Antibody Fv design against thioredoxin

The target was thioredoxin from an Ignavibacteria bacterium: MNRLLIYFSLMMALVFSSCQNKAQNMDGQAQVSEFKLKPNLEIIQFHSEHRCQTCMDIEAMTKEAILPYRGIPFRLINVDDSNNKTISYEFRTAGTSLFIYDPVQGKKLDLTDFAFMNASDKEKFIKGLQKEIDNF

The starting Fv had these heavy (HC) and light (LC) variable domains, each numbered sequentially: VH: QVQLQESGPGLVAPSQSLSITCTVSGFSLTSSFVNWVRQPPGKGLEWLGMILLRGSTLYNSALKSRLSISKDNSKSQVFLKMNSLHTDDTARYYCARDNGSTLEYWGQGTTLTVSS VL: DIVLTQSPASLSASVGETVTITCRASGNISIFLAWYQQKQGKSPQLLVYSASKLEDGVPSRFSGSGSGTQYSLKINSLQPEDFGSYYCQHDSSFPRTFGGGTKLEIK

The predicted pose of the binder on its target:
Amino acid sequence: MNRLLIYFSLMMALVFSSCQNKAQNMDGQAQVSEFKLKPNLEIIQFHSEHRCQTCMDIEAMTKEAILPYRGIPFRLINVDDSNNKTISYEFRTAGTSLFIYDPVQGKKLDLTDFAFMNASDKEKFIKGLQKEIDNF
Amino acid sequence: QVQLQESGPGLVAPSQSLSITCTVSGFSLTSSFVNWVRQPPGKGLEWLGMILLRGSTLYNSALKSRLSISKDNSKSQVFLKMNSLHTDDTARYYCARDNGSTLEYWGQGTTLTVSS
Amino acid sequence: DIVLTQSPASLSASVGETVTITCRASGNISIFLAWYQQKQGKSPQLLVYSASKLEDGVPSRFSGSGSGTQYSLKINSLQPEDFGSYYCQHDSSFPRTFGGGTKLEIK
């Protein structure tokens, strides 16, 4: 029932292109429907024991950015913890980094440079990360 | 096992350009950031900038117009370029590995003298 | 840019004494402050990160404290190897900046 209503609302927004009861809300909805097409995505942030303000800000903004996406896990991994040696080696990371990851296909997208370069602009960070998730 | 070593020209005339190479070993430039710091004779430390995992850069705002940092991951080398040199640019130049917050490993530094 | 003001600029002390060096930030840097030691002719070495956490291998006679805009490095029972220069550095924003340094000399 809810899944059918969600699909119908999004399809209607794409098909009708103009007004219904949601005329004022017409279509940010198309972008939202793309967010739900990738059920295997994870977001992984690696960090070292030596965290900085930028590292903390990236964590907070990433958690906020994924709120519209139902069921995308966020994982925070300390590379200096010996229990995380295997996953840190798999991602070839020795310190702070941010990834979009599909564990079924083994696909990784390294967003570390994006995250650091945009960490002081929350709106740009959130919109940019959401764009990368949608296009992944 | 982590090592960084700077190499540069030693002496350069004013108005010319500086190029210093940082050669690293014991870690990959795709997994760690590298920072540049300088120290004029008898003075304190000044952060110059850094290069991130995929080549993005951040610079000291006062020097940004004259600085360029780049790297070659396959050669394990990071490059610092500075244009329009002044005698005030006379300093010891260091590269350092960034563990995400602090500069845990430093090179020995190389001295640049800017003199006519 | 955040300016870090270290005090004193220089300090003379004897082996066995306890000294305190301060670092004041021009704006709130939370706890994102590090301390480095630089011995004459050598590269800086990290002592303290996150205001109060000791780097591995640093003797327990070193301690860092502070938050907000005020930070201190305390060295108990000075040893001969502790003489040199000390710098604070913040990583709360870019650019990173260092304090002007404190030179600790043997009396």

All structures were predicted, and the binding outcomes were computed from them rather than measured.

Round 1. In this binder, HC Ser31Asn was predicted to leave binding about the same. The serine, in CDR-H1, lay against target Thr93, whereas the asparagine lay against neighboring Arg92. One loop contact apparently substituted for another, and the starting design remained the parent sequence.

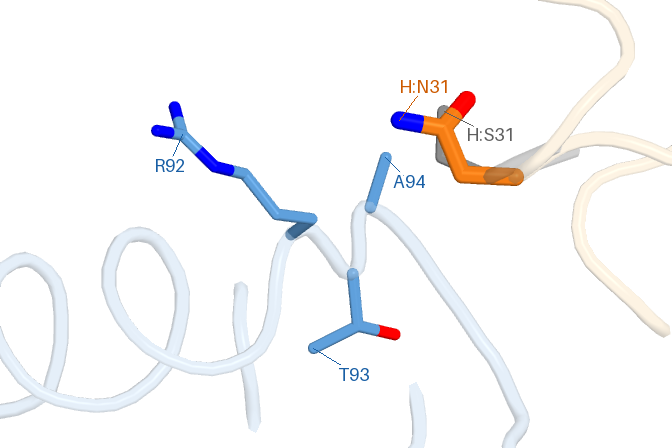
HC Ser31Asn is shown with the old side chain gray, the new one orange, and target Arg92, Thr93 and Ala94 blue. The close-ups each come from a single predicted structure, whose polar contacts are dashed; some don't hold up in repeat predictions, and the text doesn't count them.

Round 2. HC Ser56Tyr pushed predicted binding sharply downward. This CDR-H2 serine had hydrogen-bonded to target Asp113 through both backbone and side chain, and rested against Asp113 and Met117. The variant could not be placed reliably on the target, suggesting that a rigid ring did not fit so close to the helix.

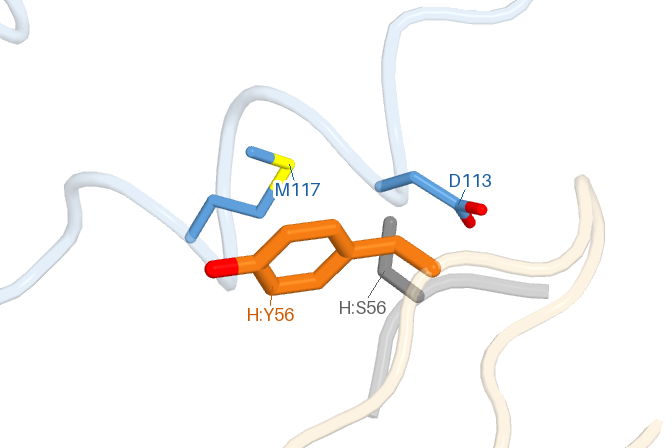
HC Ser56Tyr is shown beside target Asp113 and Met117.

Round 3. The HC Arg54Ala mutant was expected to bind far less avidly than the parent sequence. The CDR-H2 arginine had contacted target Asp110 and Asp113, with its backbone hydrogen-bonded to the latter. Alanine gave no dependable binding mode. Since it could offer the same backbone, the likely loss was the long, positive side chain beside these acidic residues.

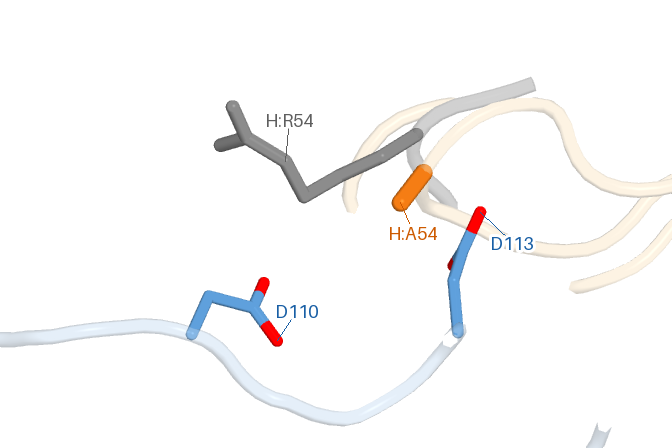
HC Arg54Ala is overlaid on the earlier pose, with target Asp110 and Asp113.

Round 4. The paired replacements HC Gly55Phe and LC Phe32Ser were computed to be strongly destabilizing for binding. The glycine backbone had hydrogen-bonded to target Asp113, while the CDR-L1 phenylalanine had covered target Arg51, Cys52, Gln53 and Met56. No convincing complex emerged. Crowding in CDR-H2, loss of the aromatic cover, or both could have been responsible.

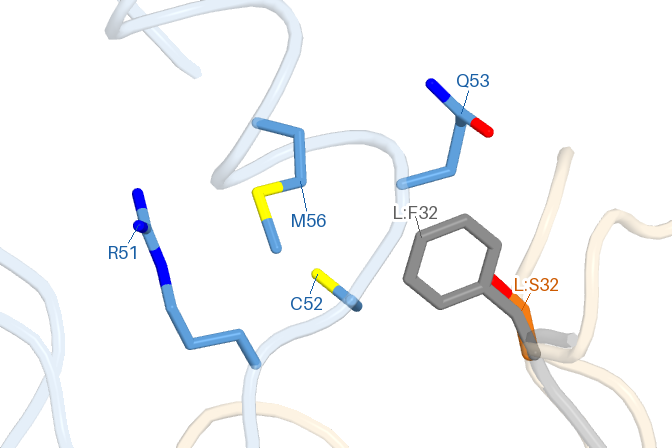
LC Phe32Ser is overlaid on the earlier pose, with target Arg51, Cys52, Gln53 and Met56.

Round 5. In this binder, HC Phe33Leu greatly reduced predicted binding. The CDR-H1 ring had sat against target Thr96, Thr112 and Phe116, and with leucine the placement of the Fv became uncertain. Hydrophobic character alone seemed insufficient, perhaps because a branched side chain could not reproduce the broad, flat face of the ring.

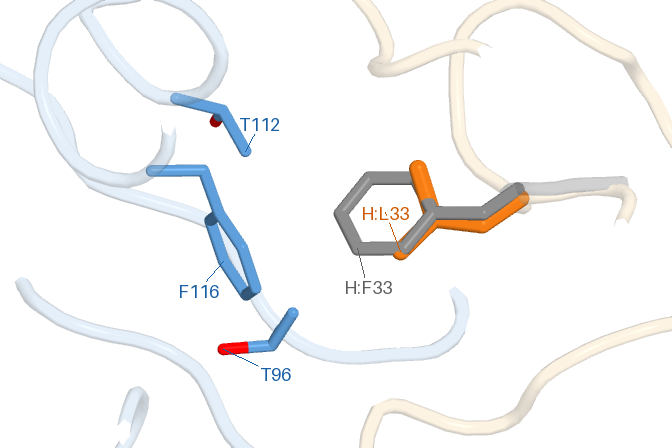
HC Phe33Leu is overlaid on the earlier pose, with target Thr96, Thr112 and Phe116.

Round 6. HC Arg54Glu drove modelled binding steeply downward. The arginine's contacts with target Asp110 and Asp113 gave way to an unreliable pose. Glutamate probably added charge repulsion, although the earlier alanine result suggested that losing arginine was damaging enough by itself.

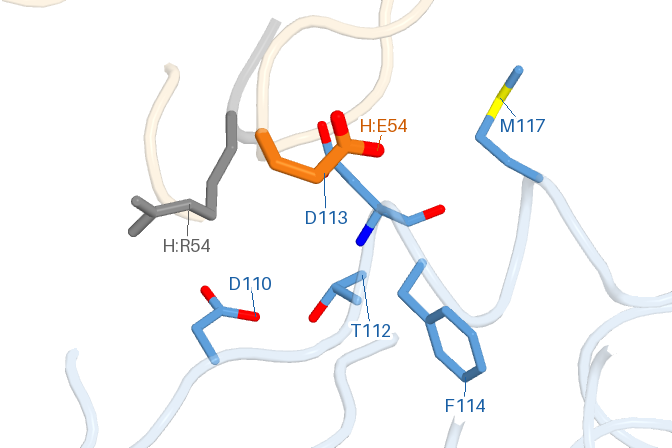
HC Arg54Glu is overlaid on the earlier pose, with target Asp110, Thr112, Asp113, Phe114 and Met117.

Round 7. The HC Asn99Leu mutant was expected to bind more avidly than the parent sequence. The CDR-H3 asparagine had only grazed target Ser48 and Gly95. Leucine settled against target Ala94, and its backbone hydrogen-bonded to target Thr96, including main chain to main chain. The nonpolar side chain plausibly seated the loop where its backbone could pair with the target. This variant became the parent sequence.

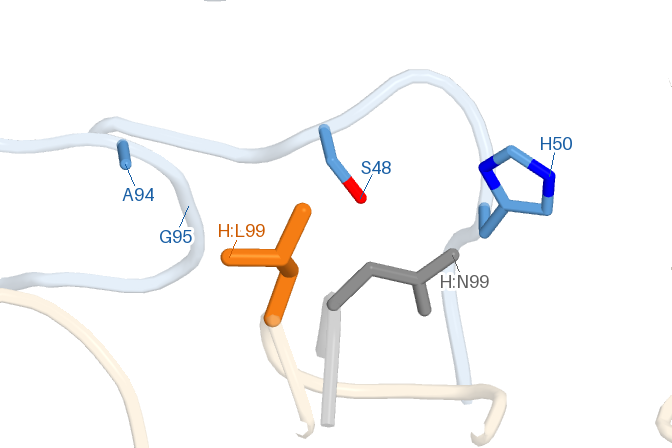
HC Asn99Leu is shown among target Ser48, His50, Ala94 and Gly95.

Round 8. For LC Tyr49Glu, the computed verdict was a severe destabilization of binding. This framework tyrosine had leaned on target Glu49 and His50, and the variant found no trustworthy orientation. The replacement removed an aromatic surface and put a negative charge near the target's glutamate, either of which may have hurt.

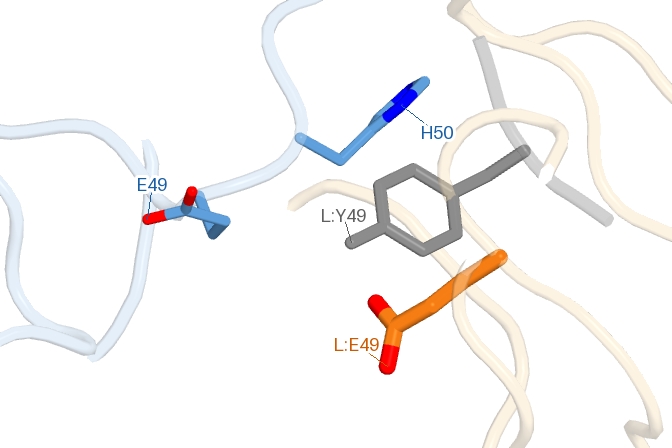
LC Tyr49Glu is shown beside target Glu49 and His50.

Round 9. Together, HC Ser56Tyr and HC Gly100Tyr greatly reduced predicted binding. The serine had engaged target Asp113 and Met117, while the CDR-H3 glycine had brushed target His50, Cys52 and Thr96. The resulting complex was poorly defined. Because HC Ser56Tyr had already been very costly alone, this round said little about tyrosine at position 100.

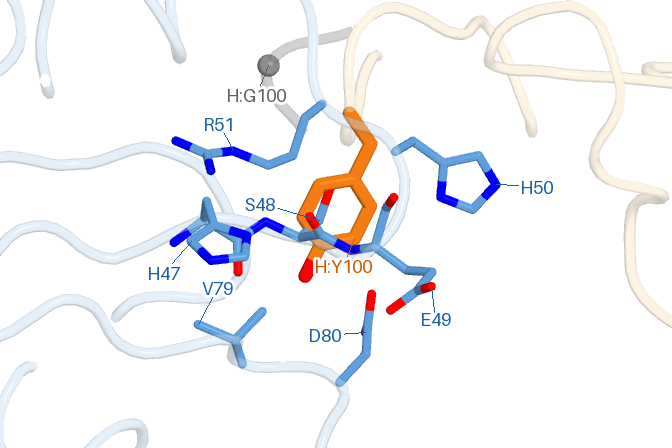
HC Gly100Tyr is overlaid on the earlier pose, with target His47 through Arg51, Val79 and Asp80.

Round 10. HC Gly100Arg pushed predicted binding far downward. The glycine had made only glancing contact with target His50, Cys52 and Thr96, yet arginine left no credible pose. Sparse contact did not necessarily mean spare room: glycine may have allowed a close approach or a particular bend in CDR-H3.

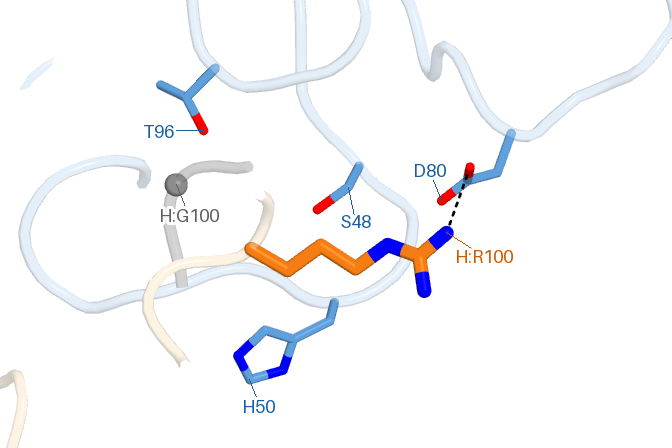
HC Gly100Arg is shown among target Ser48, His50, Asp80 and Thr96.

Round 11. The HC Leu99Ser mutant was expected to bind less avidly than the parent sequence. Leucine's packing against target Ala94 and its backbone bonds to Thr96 were lost, and serine merely skimmed target Ser48, Ala94, Gly95 and Thr96. Like the original asparagine, this smaller polar residue seemed unable to hold the loop against the target.

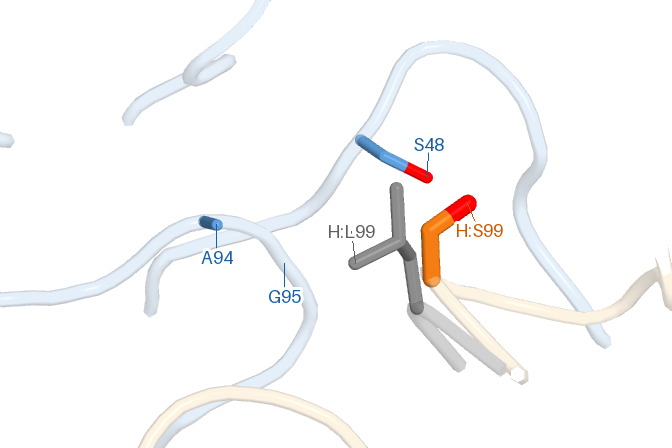
HC Leu99Ser is shown with target Ser48, Ala94 and Gly95.

Round 12. HC Phe33Tyr was modelled as strongly destabilizing for binding. Phenylalanine had pressed against target Thr112 and Phe116 in the parent sequence, but tyrosine yielded no reliable arrangement. The added hydroxyl may have lacked space or a hydrogen-bonding partner. Taken with the leucine result, this pointed to a site closely matched to phenylalanine.

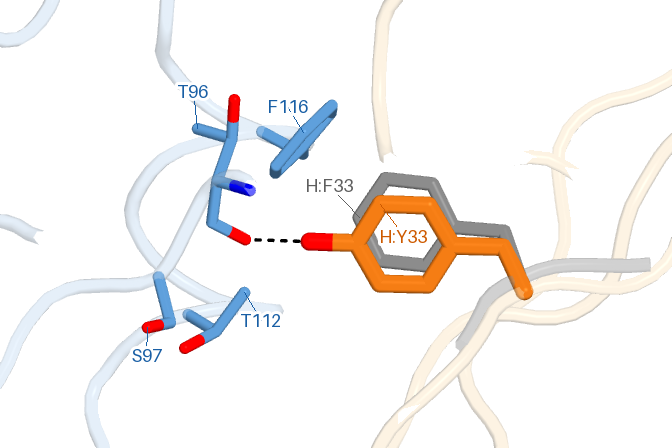
HC Phe33Tyr is shown with target Thr96, Ser97, Thr112 and Phe116.

Round 13. In this binder, LC Ser30Asp with LC Ile31Thr boosted predicted binding. In CDR-L1, position 30 made marginal contact with target Gln53 before and after, and position 31 had no consistent target contact in either form. The contacts did not explain the gain, and neither replacement was tested alone. Both entered the parent sequence.

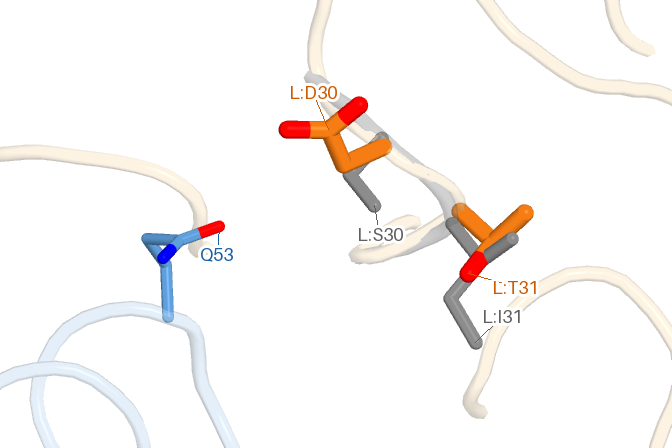
LC Ser30Asp and LC Ile31Thr are shown with target Gln53.

Round 14. LC Asp91Ile with LC Ser92Lys pushed predicted binding upward. In CDR-L3, isoleucine kept the aspartate's contact with target Cys52 and its main-chain hydrogen bond with Gln53. Lysine lay along target Gln53 and hydrogen-bonded to it, where serine had scarcely reached. Elsewhere, HC Ser101 gained a hydrogen bond to the backbone of target Arg51, and HC Glu104 came against target His50. A nonpolar neighbor for the cysteine and a longer reach toward the glutamine could each have helped. The pair was carried forward.

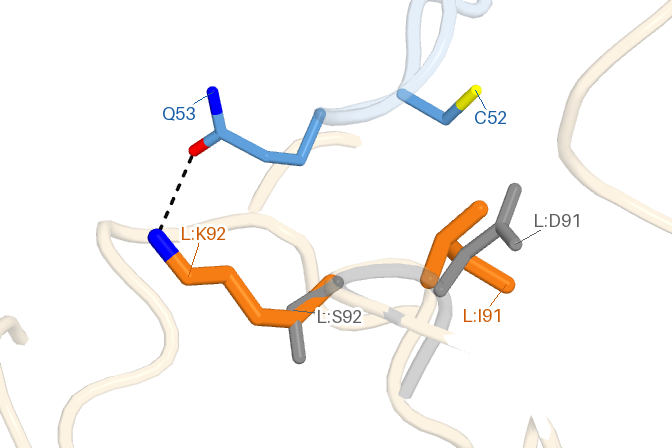
LC Asp91Ile and LC Ser92Lys are shown with target Cys52 and Gln53.

Round 15. The mutant combining HC Gly100Ile and LC Lys92Leu was expected to bind far less avidly than the parent sequence. The glycine had lightly touched target Cys52, Thr96 and Phe116, and the lysine had bonded to target Gln53. No well-defined complex remained. Bulk at HC position 100 was a plausible cause, given the arginine result, but the leucine's share could not be separated.

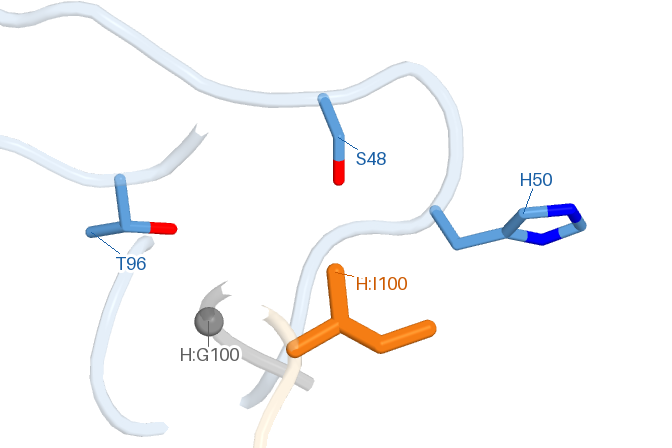
HC Gly100Ile is shown with target Ser48, His50 and Thr96.

Round 16. For LC Asp30Asn, the computed verdict was roughly neutral for binding. Both residues only grazed target Gln53, although LC Lys92 lost its hydrogen bond to that glutamine in the variant. Neither this bond nor the negative charge at position 30 therefore appeared essential. The parent sequence kept aspartate.

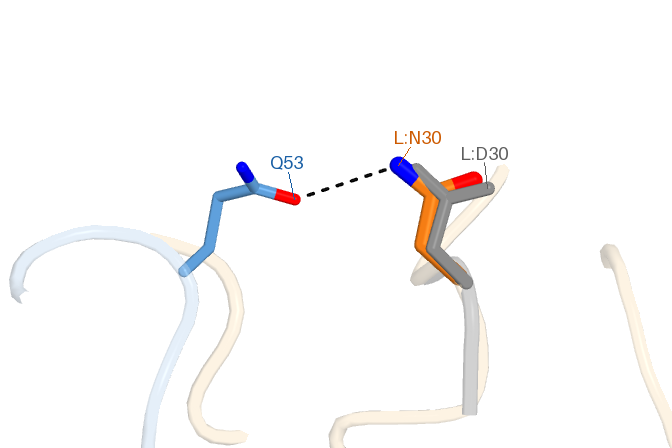
LC Asp30Asn is shown beside target Gln53.

Round 17. In this binder, HC Ser56Lys reduced predicted binding. Lysine preserved the backbone hydrogen bond to target Asp113 and the packing against Asp113 and Met117, but lost the bond made by serine's hydroxyl. A short, well-placed donor apparently suited the aspartate better than a long, positive side chain, and serine was retained.

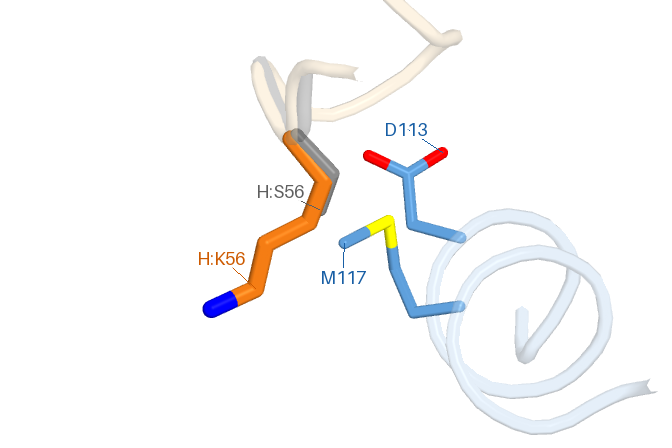
HC Ser56Lys is shown beside target Asp113 and Met117.

The best design overall came from round 14 and was predicted to bind far better than the start, with a confidently modelled interface. It carried HC Asn99Leu and LC Ser30Asp, Ile31Thr, Asp91Ile and Ser92Lys: VH: QVQLQESGPGLVAPSQSLSITCTVSGFSLTSSFVNWVRQPPGKGLEWLGMILLRGSTLYNSALKSRLSISKDNSKSQVFLKMNSLHTDDTARYYCARDLGSTLEYWGQGTTLTVSS VL: DIVLTQSPASLSASVGETVTITCRASGNIDTFLAWYQQKQGKSPQLLVYSASKLEDGVPSRFSGSGSGTQYSLKINSLQPEDFGSYYCQHIKSFPRTFGGGTKLEIK

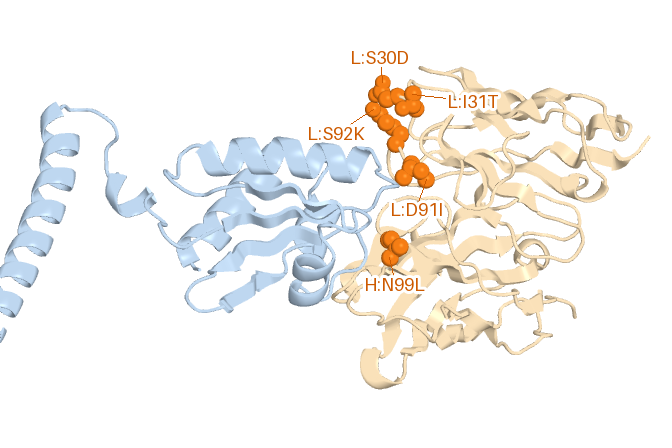
The final complex is shown with the target pale blue, the binder pale orange, and side chains that differ from the start as orange spheres.

Against the target's helix, the predictions favored an intact CDR-H2, with the backbone of HC Leu53 through Ser56 hydrogen-bonded to target Asp113. They preferred a small hydroxyl side chain at HC 56 and arginine at HC 54, which formed a salt bridge with target Asp110 in the final model. Nonpolar contacts lay alongside: HC Phe33 met target Thr112 and Phe116, while the untested HC Leu52 and Leu58 covered target Met117.

Along the target's loops and around its Gln53, the predictions favored nonpolar leucine at HC 99, glycine at HC 100, aromatic tyrosine at LC 49, and LC Ile91 paired with Lys92. LC Phe32 made broad contact there but was never replaced alone, and the favored LC Asp30 and Thr31 pair had no clear structural explanation. The changes to avoid, by these predictions, were large side chains at HC 56 or 100, small polar ones at HC 99, alanine or glutamate at HC 54, glutamate at LC 49, and even conservative replacements of HC Phe33.